Side-chain swaps in a minibinder against a Listeria HicB-like antitoxin

The binder covered an exposed strand, the loop leading into it and a neighbouring hydrophobic patch on its target, a HicB-like antitoxin domain-containing protein from Listeria. All structures and changes in binding described here came from computational predictions, and none was measured.

Target sequence: MSDILLYPITIEQKGKRWVYHSSQFPEIKGSFLDLENVYLTVKEQLEKHLYHFFLNQESALPASWEKENEKVLIVAVSKKEILQKYGSTPVKKMVSIPSWLSYQAEKEGLSLSKVLQEAIKEKLNRNEGRK

Starting binder, 65 residues: NQVTVFGRKTPEGYYFILIVRDKETGEPVVIRYYSDEGLKELRELVERVKTMTMEELEELKRELQ

Co-folded model of the target and the binder:
């Protein structure tokens, strides 16, 4: 399955402004003079909302289409980009390693968290986008 | 490329308008596209067009019409 999720957001031009809203995401609403600001703002709001689901390894809700014949802007979000953008908050994980390794790491002044992060990134990179 | 997509659900299916702009020049290719499957098919198309050249986009436009 693709890393990209698409969500339709209803838009309407009222005077000089583009008004947007979503039945699926009621907190996503507002207006801007240009569609680029609408897209970028909605994208950010949607990414923050979906981050909660991805962090907990839950499936994001499937896109719910608005009413027939309503004009929508299709907003694309990436699970990978969301996790990278919002997932910088540290999470504590308990690990067990042999005592001789722990002792040597301390002697060398190694940051276990940084070493672990690098190793995880390397393994994930081998599995992603390489086809 | 920068991709913007508008859409509308119709009784016959889904109608999408893709505006694909070259990041360097800003030159747009506008692709109008009907889909029976909707967002699933669109998602695959969006991923493809993000890395296509303008020439490849014009070829795709002809294929989808």
């Amino acid at each position: 399955m693709s890393d990209i999720l698409l969500y339709p957001i209803t838009i309407e031009q009222k005077g000089k402004r583009w008004v947007y809203h979503s039945s699926q995401f009621p907190e996503i609403k507002g207006s801007f003079l240009d569609l680029e600001n609408v897209y970028l703002t909605v994208k950010e709001q949607l990414e923050k909302h979906l981050y909660h689901f991805f962090l907990n390894q839950e499936s994001a809700l499937p896109a719910s289409w608005e009413k027939e014949n309503e004009k929508v802007l299709i907003v694309a979000v990436s699970k990978k980009e969301i996790l990278q953008k919002y997932g910088s908050t540290p999470v504590k994980k308990m690990v067990s390693i042999p005592s001789w390794l722990s002792y040597q790491a301390e002697k060398e002044g190694l940051s276990l968290s940084k070493v672990l992060q690098e190793a995880i990134k390397e393994k994930l990179n081998r599995n992603e986008g390489r086809k | 490329n920068q991709v913007t997509v508008f859409g509308r659900k119709t009784p016959e299916g889904y109608y999408f308008i893709l505006i694909v702009r070259d990041k360097e020049t800003g030159e747009p290719v506008v692709i109008r596209y009907y889909s029976d499957e909707g967002l699933k098919e669109l998602r695959e198309l969006v991923e493809r067009v993000k890395t296509m050249t303008m020439e490849e986009l014009e070829e795709l436009k002809r294929e989808l019409q």

The binder's first strand paired with the target's backbone at N69, V72 and I74, while its second strand and first helix together covered target L6, W65 and I74. Each mutant was compared with the parent sequence, meaning the best design up to that point. All swaps were in the binder.

The first mutant combined G7A and L39Y. Binder G7 had shared a backbone hydrogen bond with target V72, and L39, in the helix, had rested against target L6, W65 and I74. Predicted binding was much weaker, and both swaps were dropped. No reliable bound arrangement emerged; either larger side chain might have crowded the interface.

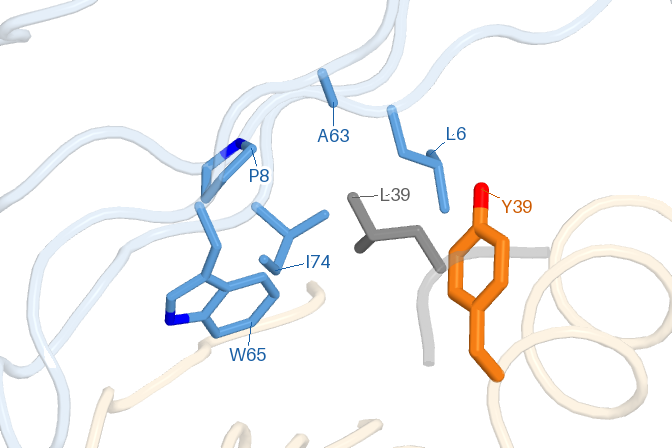
L39Y overlaid on the parent's pose, with the old side chain gray, the new one orange and target L6, P8, A63, W65 and I74 blue. These views use one predicted model apiece and draw its polar contacts as dashes; only those that persist from model to model count as bonds in the text.

Y14F removed the hydroxyl from a second-strand tyrosine that lay against target W65. Predicted binding hardly changed, so tyrosine stayed. Phenylalanine still met W65, suggesting that the ring sufficed for this contact, although elsewhere binder R43 lost touch with target S2.

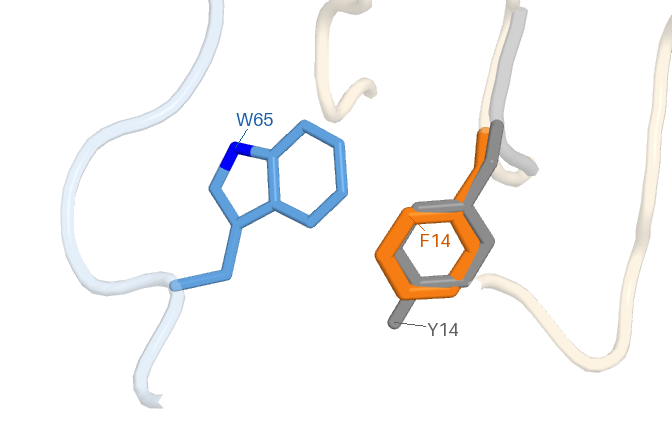
Y14F beside target W65.

T4M and G7F altered the first strand, where T4 had grazed target L73 and G7 had paired with target V72. The mutant was predicted to bind far more weakly and was discarded. Its placement was uncertain. A ring in place of glycine could have forced the paired strands apart, but neither swap was tested alone.

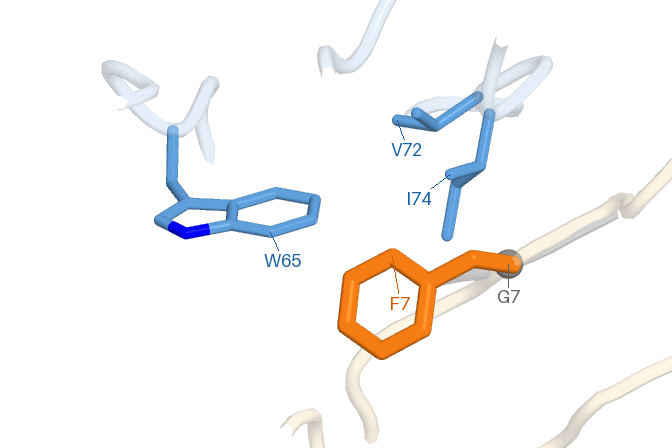
G7F with target W65, V72 and I74.

L42Y and E47F put aromatic rings on the helix. L42 had touched target L6 and I74, while E47 had hydrogen-bonded to target S2 and leaned on I4. Much weaker predicted binding ruled out the pair. Without a dependable model of the complex, crowding at position 42 and a lost hydrogen bond at 47 both remained possible causes.

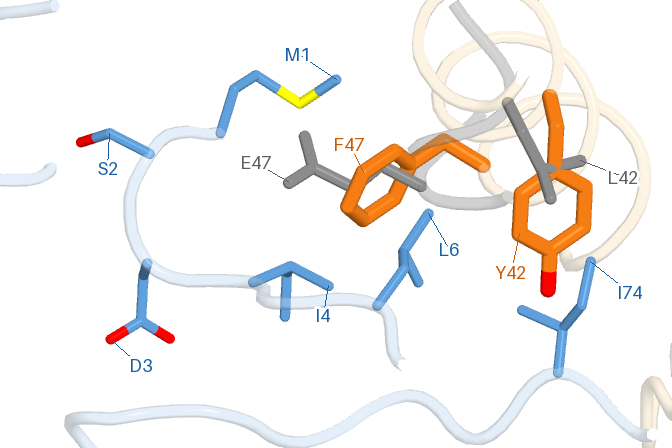
L42Y and E47F near target S2, I4, L6 and I74.

R8I replaced a first-strand arginine lying against target N69, and D36K reversed the charge of a loop residue with no consistent target contact. Together they weakened predicted binding, and the parent sequence stood. The mutant could not be placed with confidence, and the effects of its swaps could not be separated.

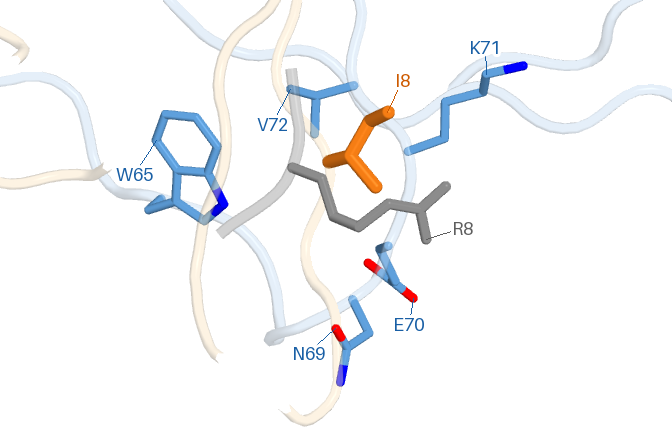
R8I overlaid on the parent's pose, near target N69, E70 and K71.

L39R introduced a positive charge where leucine had met target L6, W65 and I74. Predicted binding became far weaker, so leucine was retained. No trustworthy complex was obtained, plausibly because a long, charged side chain is costly to bury among nonpolar groups.

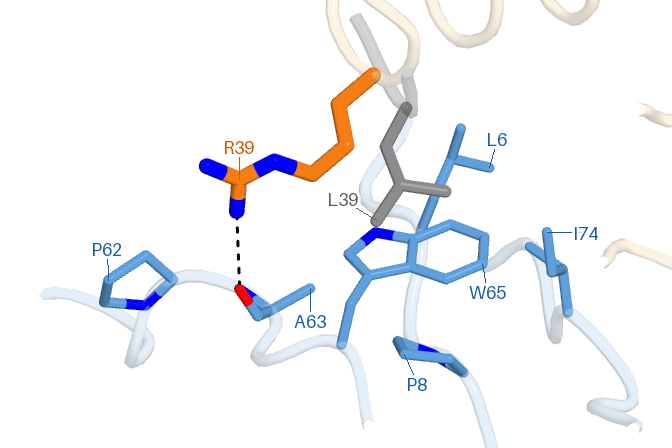
L39R among target L6, P8, W65 and I74.

L39P placed proline at the same helical position, facing the same hydrophobic patch. This mutant was set aside with weaker predicted binding. Its contacts were unresolved, but proline lacks leucine's reach and may also have disturbed the helix.

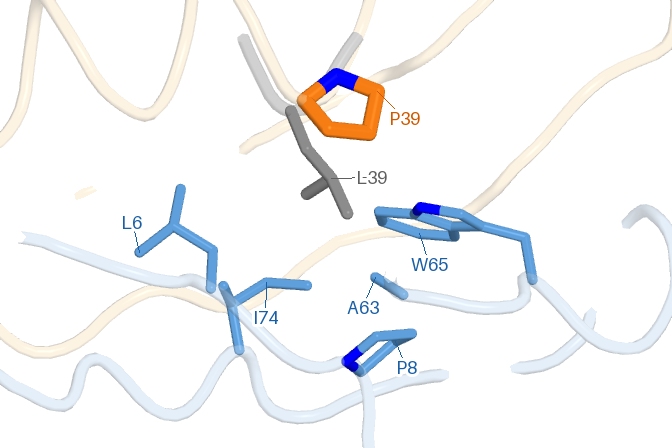
L39P with target L6, P8, W65 and I74.

F16Q exchanged a second-strand ring that touched target W65 and I74 for a polar amide. The prediction was for weaker binding, and phenylalanine stayed. The binder had no well-defined position; glutamine probably made a poorer cover for these nonpolar side chains.

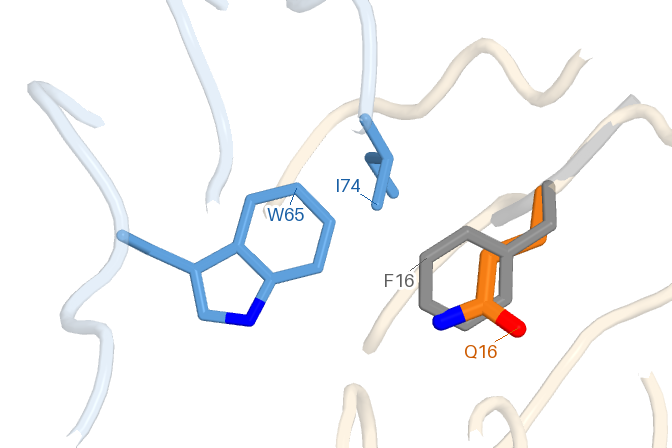
F16Q beside target W65 and I74.

K9W changed a first-strand lysine that lay along target W65 and E68 and formed a backbone hydrogen bond with target N69. Predicted binding weakened, and the swap was not kept. Tryptophan preserved those contacts and added target K67, so the contacts did not explain the loss.

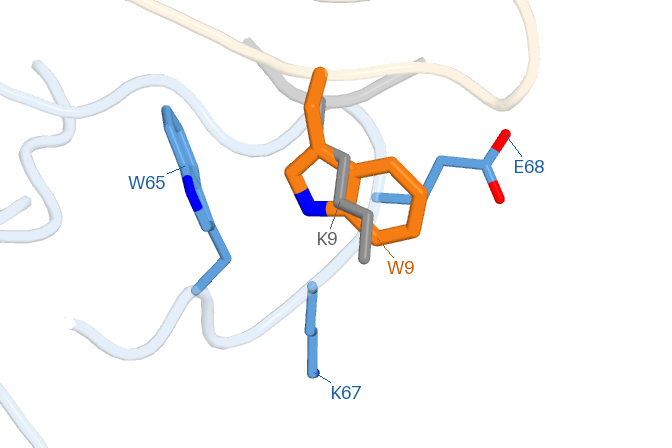
K9W with target W65, K67 and E68.

L39D substituted a short acid for the leucine that contacted target L6, W65 and I74. Binding was computed to be weaker, leaving the parent sequence in place. No clear binding mode was found. Since arginine had also fared poorly, the patch seemed to need nonpolar contact rather than either charge.

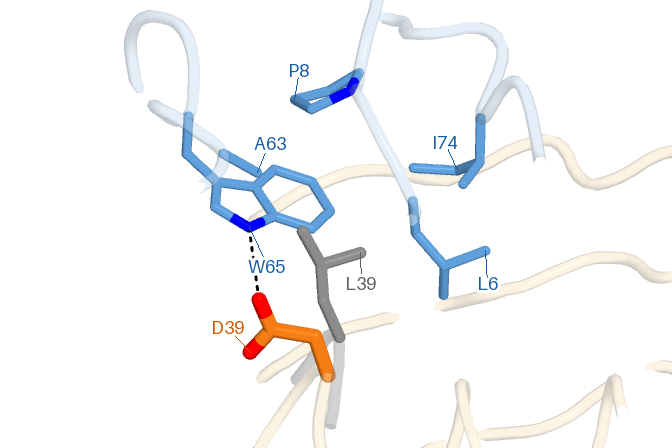
L39D among target L6, P8, W65 and I74.

K9V and R43I introduced branched hydrophobic residues. K9 had contacted target W65, E68 and N69, and R43, on the helix, had lain across target S2, I4 and L6. The pair gave much weaker predicted binding and was rejected. The modelled complex was too uncertain to show which swap was responsible.

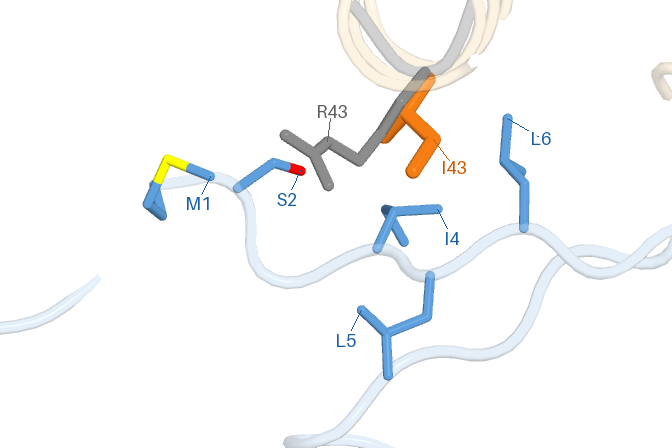
R43I overlaid on the parent's pose, near target S2, I4 and L6.

R43E reversed the charge of that same residue over target S2, I4 and L6. Predicted binding was about the same, and arginine remained. Glutamate touched only L6, implying that arginine's charge and its reach towards S2 and I4 contributed little.

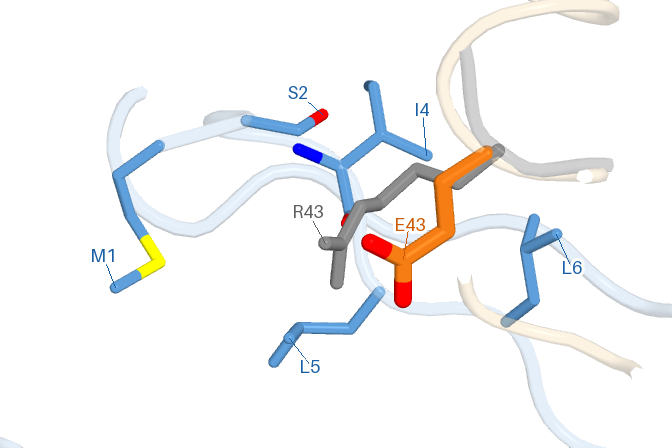
R43E beside target S2, I4 and L6.

V5A was paired with R43I, again replacing that arginine. Binder V5 had met target I74 through both side-chain packing and a backbone hydrogen bond. Predicted binding held steady, and neither swap was adopted. A5 kept both interactions, I43 touched target L6, and binder R8 gained a hydrogen bond to target N69. The tolerance of R43I here pointed to K9V as the likelier cause of the earlier loss.

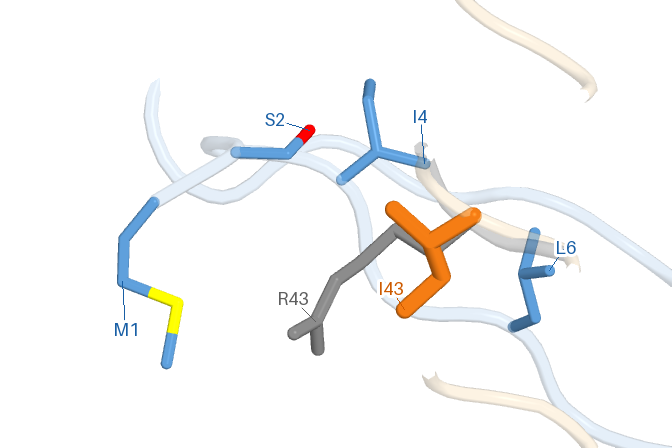
R43I with target M1, S2, I4 and L6.

T4R and K50L changed residues at the margins: T4 on the strand had only brushed target L73, as had K50 on the helix with target I4. Predicted binding was much stronger, and this mutant became the parent sequence. R4 formed a salt bridge with target E36 and lay against Y39, whereas L50 made no lasting target contact. Arginine, long enough to reach this helical surface and opposite in charge to E36, was the likelier contributor, though the pair alone could not establish that.

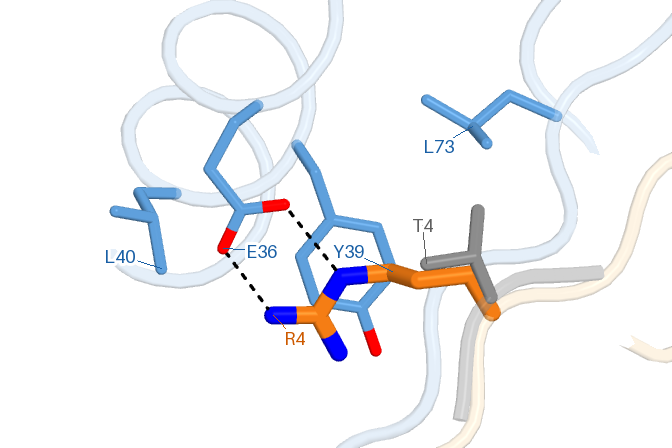
T4R with target E36, Y39, L40 and L73.

R8I was then made alone in the new parent sequence, replacing the arginine against target N69. It strengthened predicted binding and was carried forward. Isoleucine touched target E70 as well as N69, and its branched side chain may have suited the strand. The earlier loss with this swap could therefore have reflected either D36K or the different background.

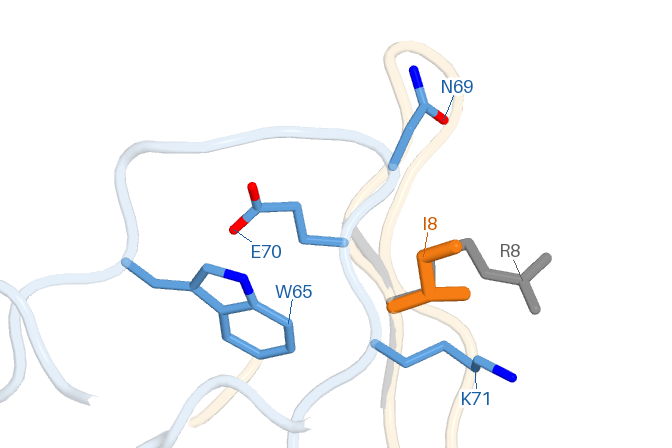
R8I near target W65, N69, E70 and K71.

R4Y put a ring in place of the arginine that bridged to target E36 and rested on Y39. Predicted binding turned far weaker, so arginine was kept. Tyrosine still met Y39, but the salt bridge was gone, and binder L39 lost contact with target P8. This supported the inference that the charge pair mattered more than packing on Y39 alone.

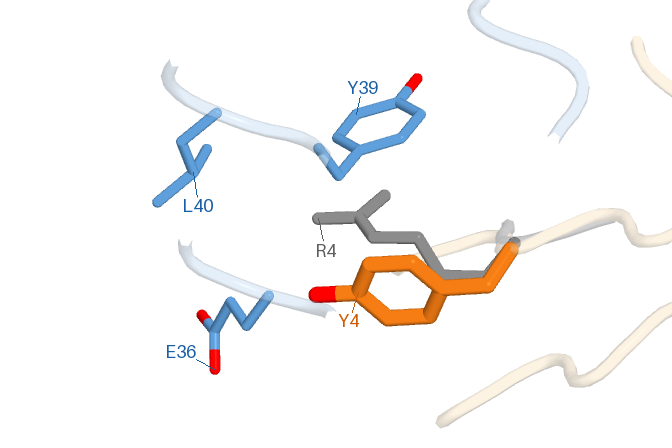
R4Y beside target E36, Y39 and L40.

The best design overall carried T4R, R8I and K50L. Its interface was modelled confidently, and its predicted binding was much stronger than that of the starting binder.

Final binder: NQVRVFGIKTPEGYYFILIVRDKETGEPVVIRYYSDEGLKELRELVERVLTMTMEELEELKRELQ

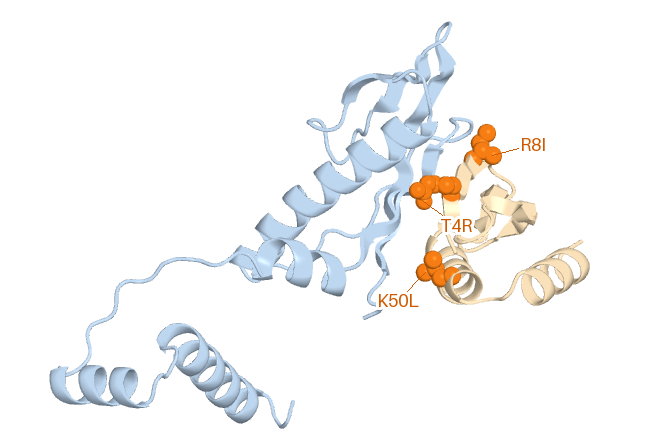
The final complex, with the target pale blue, the binder pale orange and the side chains changed by T4R, R8I and K50L as orange spheres.

For this target, the predictions favoured a binder strand whose backbone paired at positions 5, 7 and 9 with target I74, V72 and N69. Along it they preferred arginine at 4 to reach target E36, isoleucine at 8 against target N69 and E70 (at least alongside R4 and L50), and lysine at 9. Binder F6, which covered target I11, L35 and L73, was never varied. Over the patch around target L6, W65 and I74, they favoured nonpolar side chains, notably phenylalanine at 16 and leucine at 39, while either tyrosine or phenylalanine served at 14. Positions 5 and 43 tolerated change.

The predictions argued against charge or proline at binder position 39, glutamine at 16, tryptophan at 9 and tyrosine at 4. They also made keeping binder G7, L42 and E47 the safer choice, although that evidence came only from paired swaps.